A nanobody against an AsnC family transcriptional regulator

The starting design is a nanobody that lays CDR2, CDR3 and part of its framework across a helix, loop and strand of its target, an AsnC family transcriptional regulator from Actinomycetota. All structures and binding effects described here are computed, not measured.

The target sequence is: MITGYRATVDLRALNRPVQALLAVRIRPPSREVIEGFKTYLMTLPEVLSVYVVAGSDDFLVHVAVPDVDRLHAFLMDRFSGRREVVDFRSSIIYQHVAGEAIAPLE

The starting nanobody is: QVQLQESGGGLVQAGGSLRLSCAGSGRIDDSYSMAWFRQAPGKEREFVSSISWSSGYTVYRDSVKGRFTIARDNAANAVYLQMNSLKPEDTAVYYCAAYDFSRGKMYWGQGTQVTVSS

Computed backbone of the complex, before any changes:
């Protein structure tokens, strides 16, 4: 079942060639705080997508920015001062490879 | 392990100036950014300014642009915040912070009080 269609965007053309994944841990990890932080993330123009996850972290956040200095400024400005954020780590993405076939698994 | 010690806070009249200093102990290298945050009574801690340790790239909260200047001295392991044209809404405890991007670790100072009277 196909649920939609989306265009692929050249991030370099948007002056956003540097991508990163942010792993974020929240306290308390209650439904209210998780939903509030999710809503906050969706207001940020640097954010491409948000994953609410289980495990040692509560969020994985995909971002795209102009350069590494802007990535670090974004993290300091948007994450480090928030009360609910316990810690966060960034990993710069230098390659993304998508699978081509989506089929059911047994 | 990084330790941070702020100084330079105090009482000043509106329109006045103060210069905050933050002395770092421990190794601060090119993987760090240094920052100032502030927290007024009853409010959340908020970002004021940051500077990249290696490149010197600076960022300012909109409400302080043109009035505040962040600077670093790599040899002295220090960061400064020059605050000009102070307003009563700038009253807060100011915190020096360091973030190690290679380890994902944040370090905080104890804070210094800045009070701006009208």
């Amino acid at each position: 079942m196909i649920t939609g269609y989306r265009a692929t965007v050249d991030l370099r053309a948007l002056n956003r060639p540097v991508q990163a994944l942010l792993a974020v841990r929240i306290r308390p990890p209650s439904r209210e705080v998780i939903e509030g932080f999710k809503t906050y993330l969706m207001t940020l123009p640097e954010v491409l997508s948000v994953y609410v996850v289980a495990g040692s972290d509560d969020f994985l956040v995909h971002v795209a920015v102009p350069d590494v200095d802007r990535l670090h400024a974004f993290l300091m400005d948007r994450f480090s001062g928030r009360r609910e954020v316990v810690d966060f780590r960034s990993s710069i993405i230098y390659q993304h490879v998508a699978g081509e076939a989506i089929a059911p698994l047994e | 392990q990084v330790q941070l010690q702020e100084s330079g806070g105090g009482l000043v009249q509106a329109g006045g100036s103060l210069r905050l200093s933050c002395a770092g102990s421990g190794r601060i290298d090119d993987s760090y950014s240094m920052a100032w945050f502030r927290q007024a009574p009853g409010k959340e801690r908020e970002f004021v300014s940051s500077i990249s340790w290696s490149s010197g790239y600076t960022v300012y909260r909109d409400s302080v642009k043109g009035r505040f200047t962040i600077a670093r001295d790599n040899a002295a392991n220090a960061v400064y915040l020059q605050m000009n044209s102070l307003k009563p809404e700038d009253t807060a405890v100011y915190y020096c912070a360091a973030y190690d991007f290679s380890r994902g670790k944040m370090y905080w100072g104890q804070g210094t009080q800045v009070t701006v009277s009208s």

Residues are numbered sequentially along each chain, not by an antibody scheme. At one end of the target helix, the nanobody's S52 and S55 hydrogen-bond to D69, while its Y57 lies against D69, R70 and A73. Farther along, target M76 is surrounded by the nanobody's F47, Y99, F101 and M106. Framework F37 covers target loop residues S80 and G81, and Y99 reaches F88 on the target strand. Each variant makes swaps in the working design, the best nanobody so far.

With S50N, the nanobody is predicted to bind better. This CDR2 serine has no lasting contact with the target, whereas asparagine reaches target A73 and M76, probably filling a gap beside the helix. N50 enters the working design.

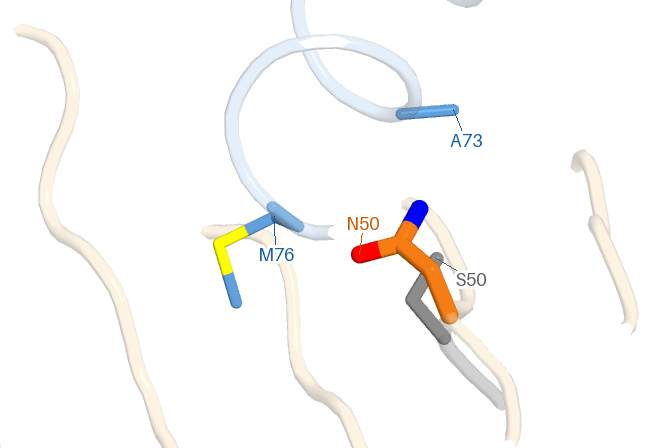
S50N beside target A73 and M76, with the old side chain gray, the new one orange and target residues blue. In every panel, a dashed line is a polar contact in that particular model; only those that persist from model to model count as bonds in the text.

The S52H variant is predicted to bind far worse. Serine here hydrogen-bonds to target D69, and with histidine the nanobody cannot be placed reliably. The ring may be too bulky for a site that suits a small hydroxyl.

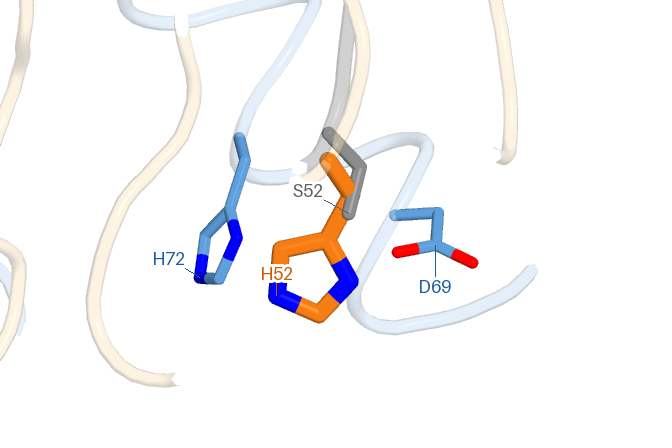
S52H with target D69 and H72.

Y57I, also in CDR2, is predicted to bind far worse. Tyrosine rests on target D69 and R70 and hydrogen-bonds to R70. The variant yields no dependable complex, but a shorter, branched side chain plausibly covers this surface less well than a flat ring.

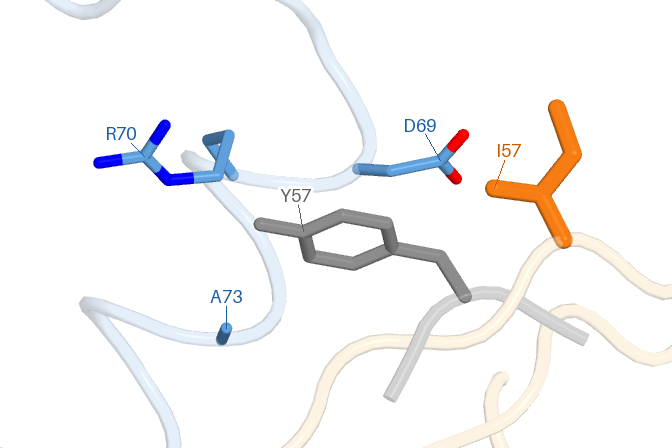
Y57I with target D69, R70 and A73.

Combining N50S and Y57F gives a variant predicted to bind worse. The restored serine gives up target A73 and M76. Phenylalanine stays against target D69 and R70 but lacks the hydroxyl that bonds to R70. This comparison alone cannot separate the two losses.

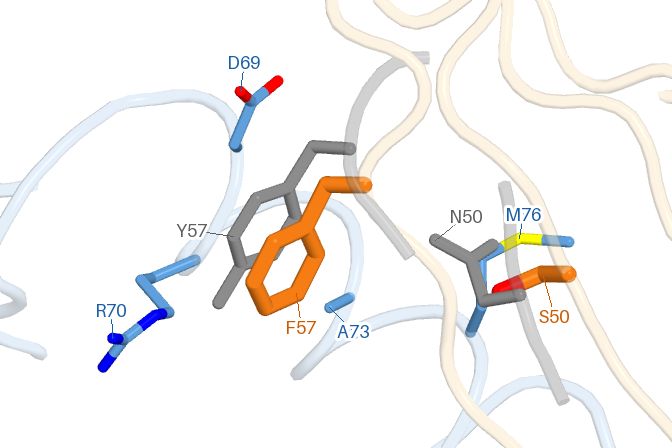
N50S and Y57F with target D69, R70, A73 and M76.

When S33V accompanies F101V, the nanobody is predicted to bind far worse. S33 in CDR1 only grazes target H72 and M76, while F101 in CDR3 spans H72, L75 and M76. No convincing arrangement emerges for the variant. Losing the ring's broad nonpolar cover is a plausible cause, though the valine at 33 may contribute.

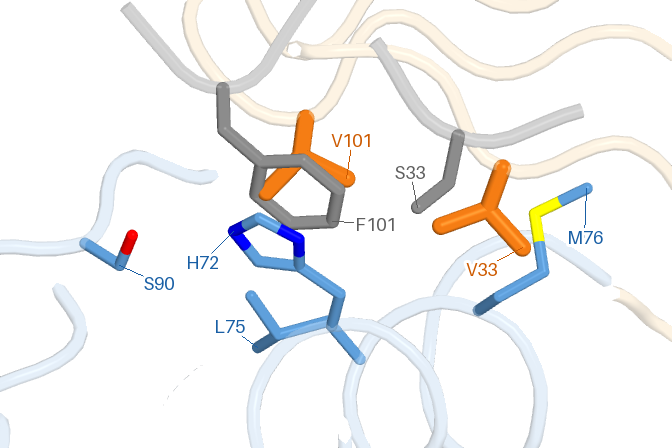
S33V and F101V with target H72, L75, M76 and S90.

A variant carrying Y57F and G104D is predicted to bind better. F57 keeps the ring against target D69 and R70, without the hydrogen bond. In CDR3, a glycine that merely brushes target F88 becomes an aspartate lying along F88, R89 and S90, hydrogen-bonded to the backbone and side chain of S90. Neighbors adjust: nanobody A35 and F37 meet target M76 as N50 leaves it, and nanobody Y99 loses its bond to the F88 backbone. The wider hold on the strand seems the likelier benefit, and both swaps are kept.

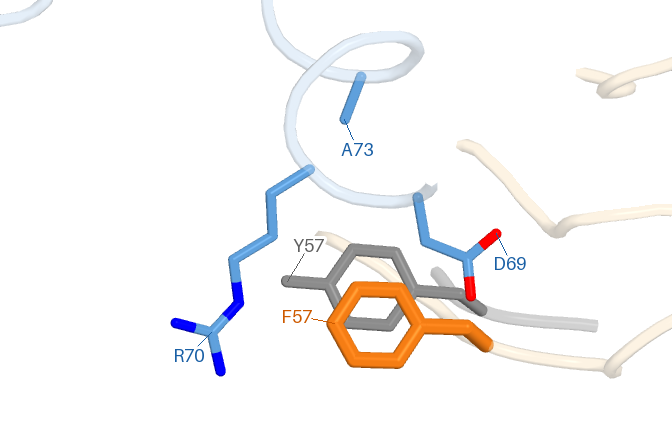
Y57F with target D69, R70 and A73.

S33F together with Y99A is predicted to bind far worse. In the working design, S33 skims target M76 and Y99 nestles among target H72, L75, M76 and F88. The variant has no trustworthy placement, which could reflect crowding at 33, a cavity at 99, or both.

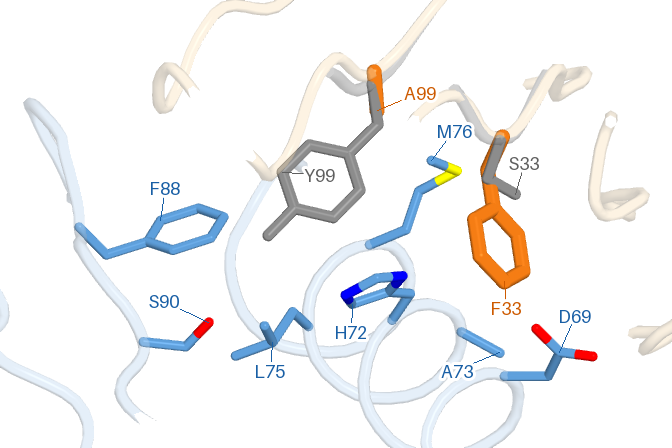
S33F and Y99A with target residues including H72, L75, M76 and F88.

With S33T and S52G, the design is predicted to bind worse. Threonine remains at the fringe of target H72 and M76, and glycine loses the serine's now light touch on target D69. Such small contact changes do not clearly explain the result.

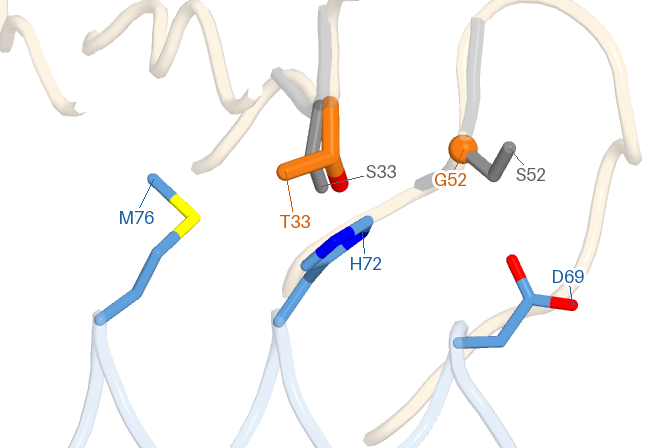
S33T and S52G with target D69, H72 and M76.

The D104N variant is predicted to bind worse. Asparagine keeps the hydrogen bonds to target S90 and the contact with R89, but no longer fits closely against F88 or S90. Since the two side chains are nearly the same shape, aspartate's negative charge near the positive R89 probably matters.

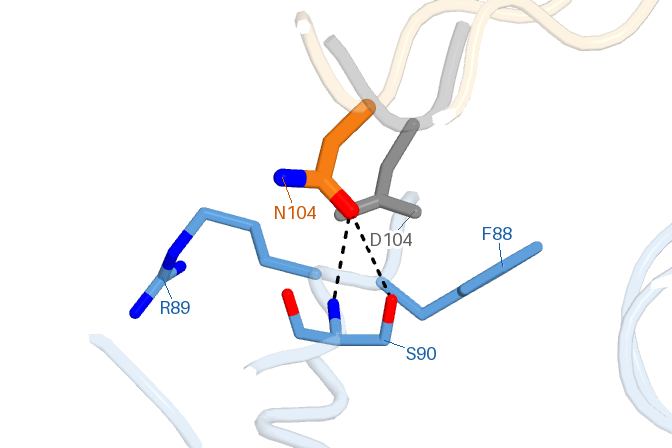
D104N with target F88, R89 and S90.

Pairing S52G with F57V gives a nanobody predicted to bind worse. Position 52 stays in marginal contact with target D69, while valine reaches D69 but falls short of target R70. Fresh contacts elsewhere, including nanobody N50 with target M76, apparently do not make up for the missing ring, the more flexible glycine, or both.

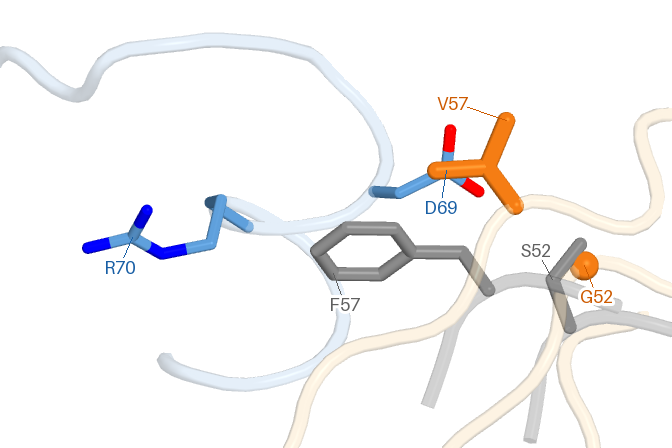
S52G and F57V with target D69 and R70.

The reversal F57Y is predicted to bind about as well as the working design, which retains F57. Tyrosine covers the same target D69 and R70 and regains the hydrogen bond to R70, so the ring appears to matter more than its hydroxyl. This also points to G104D as the source of the earlier gain alongside Y57F, and to N50S as the source of the earlier loss.

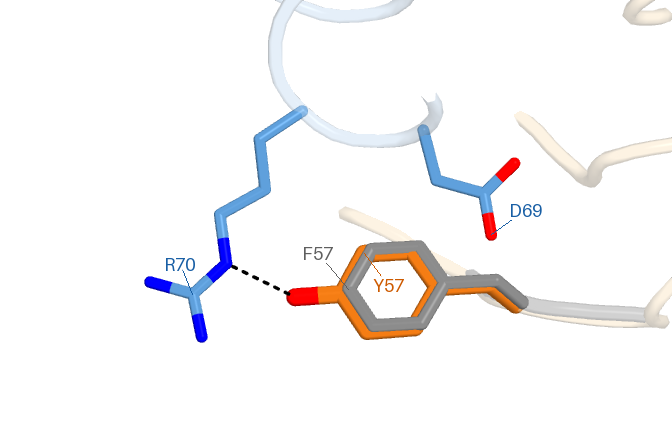
F57Y with target D69 and R70.

Given S54G and Y99K, the nanobody is predicted to bind better. Neither residue at CDR2 position 54 holds a contact with the target. Lysine at 99 gives up target H72 and L75, keeps M76 and F88, and hydrogen-bonds to the F88 backbone. Meanwhile nanobody F37 shifts from target M76 to S80 and G81, and D104 leaves F88. Lysine's nonpolar stem and polar tip may suit this junction of helix and strand, or glycine may ease the CDR2 turn. Both swaps join the working design.

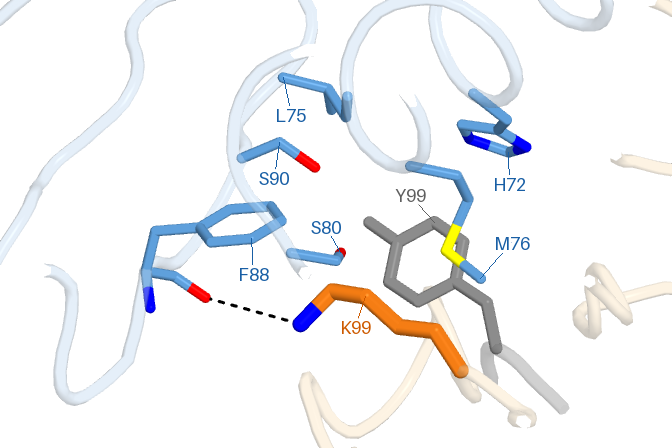
Y99K with target residues including H72, L75, M76 and F88.

F57W with F101M is predicted to bind worse. Tryptophan still covers target D69 and R70. Methionine keeps target H72, L75 and M76, adds F88, and bonds through its backbone to S90. However, nanobody S33 and K99 lose target M76, and nanobody D104 comes near the similarly charged target D87. These indirect costs may outweigh the added contacts.

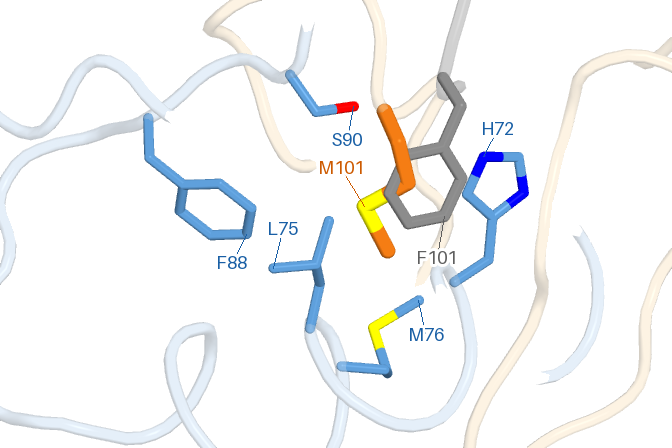
F101M with target H72, L75, M76, F88 and S90.

After the swap S55E, the design is predicted to bind far worse. Glutamate lies against target D69 without serine's hydrogen bond, and the bond that S52 makes to D69 in the working design disappears too. Repulsion between the carboxylates is the likely reason.

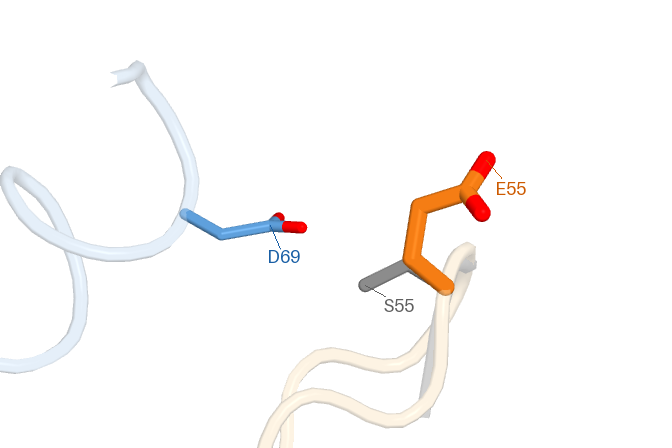
S55E with target D69.

The variant with K99W and F101S is predicted to bind far worse. Tryptophan spreads over target H72, L75, M76 and F88 but lacks lysine's bond to the F88 backbone. Serine retains only target H72, and nanobody F37 leaves target S80 and G81. A large ring at 99 seems unable to stand in for the one removed from 101.

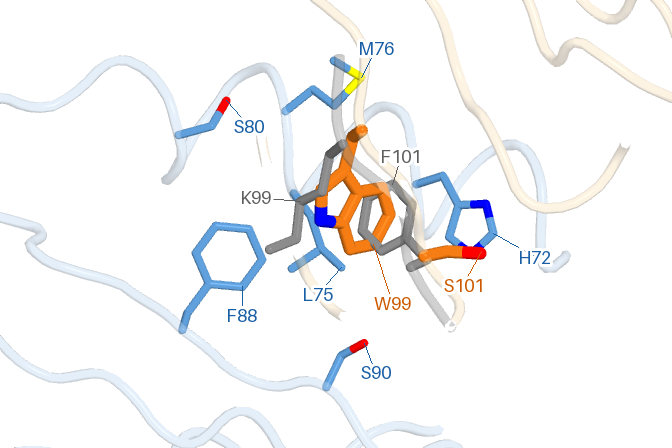
K99W and F101S with target residues including H72, L75, M76 and F88.

N50I and S55D together produce a design predicted to bind far worse. They replace an asparagine resting on target M76 and a serine bonded to target D69, and the variant's position on the target is uncertain. Aspartate may repel D69, as glutamate seems to, though a poor fit for isoleucine cannot be excluded.

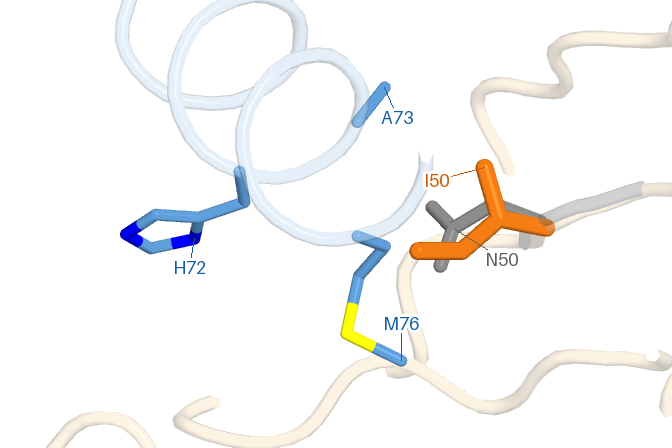
N50I, with the variant laid onto the earlier design's pose, beside target H72, A73 and M76.

With F57N and D104K, the nanobody is predicted to bind far worse, and no reliable complex emerges. One swap removes the ring from target D69 and R70, while the other puts a positive charge where aspartate meets target R89. Either could be responsible.

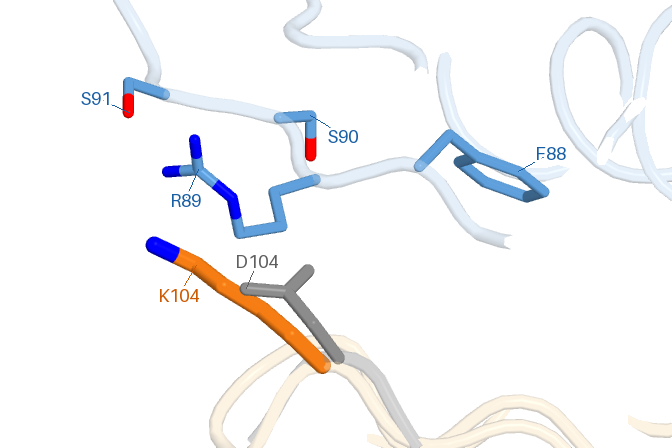
D104K with target F88, R89, S90 and S91.

The best design overall carries S50N, S54G, Y57F, Y99K and G104D, and is predicted to bind far better than the start.

Its sequence is: QVQLQESGGGLVQAGGSLRLSCAGSGRIDDSYSMAWFRQAPGKEREFVSNISWGSGFTVYRDSVKGRFTIARDNAANAVYLQMNSLKPEDTAVYYCAAKDFSRDKMYWGQGTQVTVSS

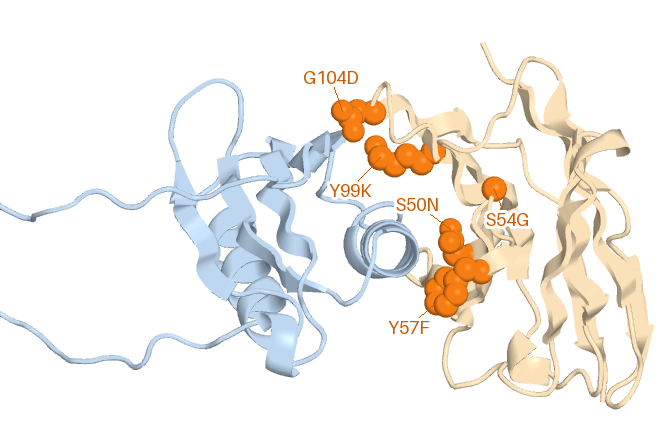
The whole final complex, with the target pale blue, the nanobody pale orange and side chains that differ from the start as orange spheres.

For this target, the predictions favor a mostly nonpolar enclosure around its M76, supplied by the nanobody's F47, F101 and M106 with help from S33, N50 and K99. Phenylalanine at 101 also covers target H72 and L75, and every variant replacing it fares worse, although each carries a second swap. Framework F37 and W108 cover the target loop. Near target D69 and R70, the preference is for small hydrogen-bond donors at nanobody positions 52 and 55 and phenylalanine or tyrosine at 57. Along the strand, it is for aspartate at 104 beside target R89 and for lysine at 99, introduced together with G54, bonding to the target F88 backbone. The predictions argue against bulk at 52, an acid at 55, loss of the ring at 57 or 101, and removing or reversing the charge at 104.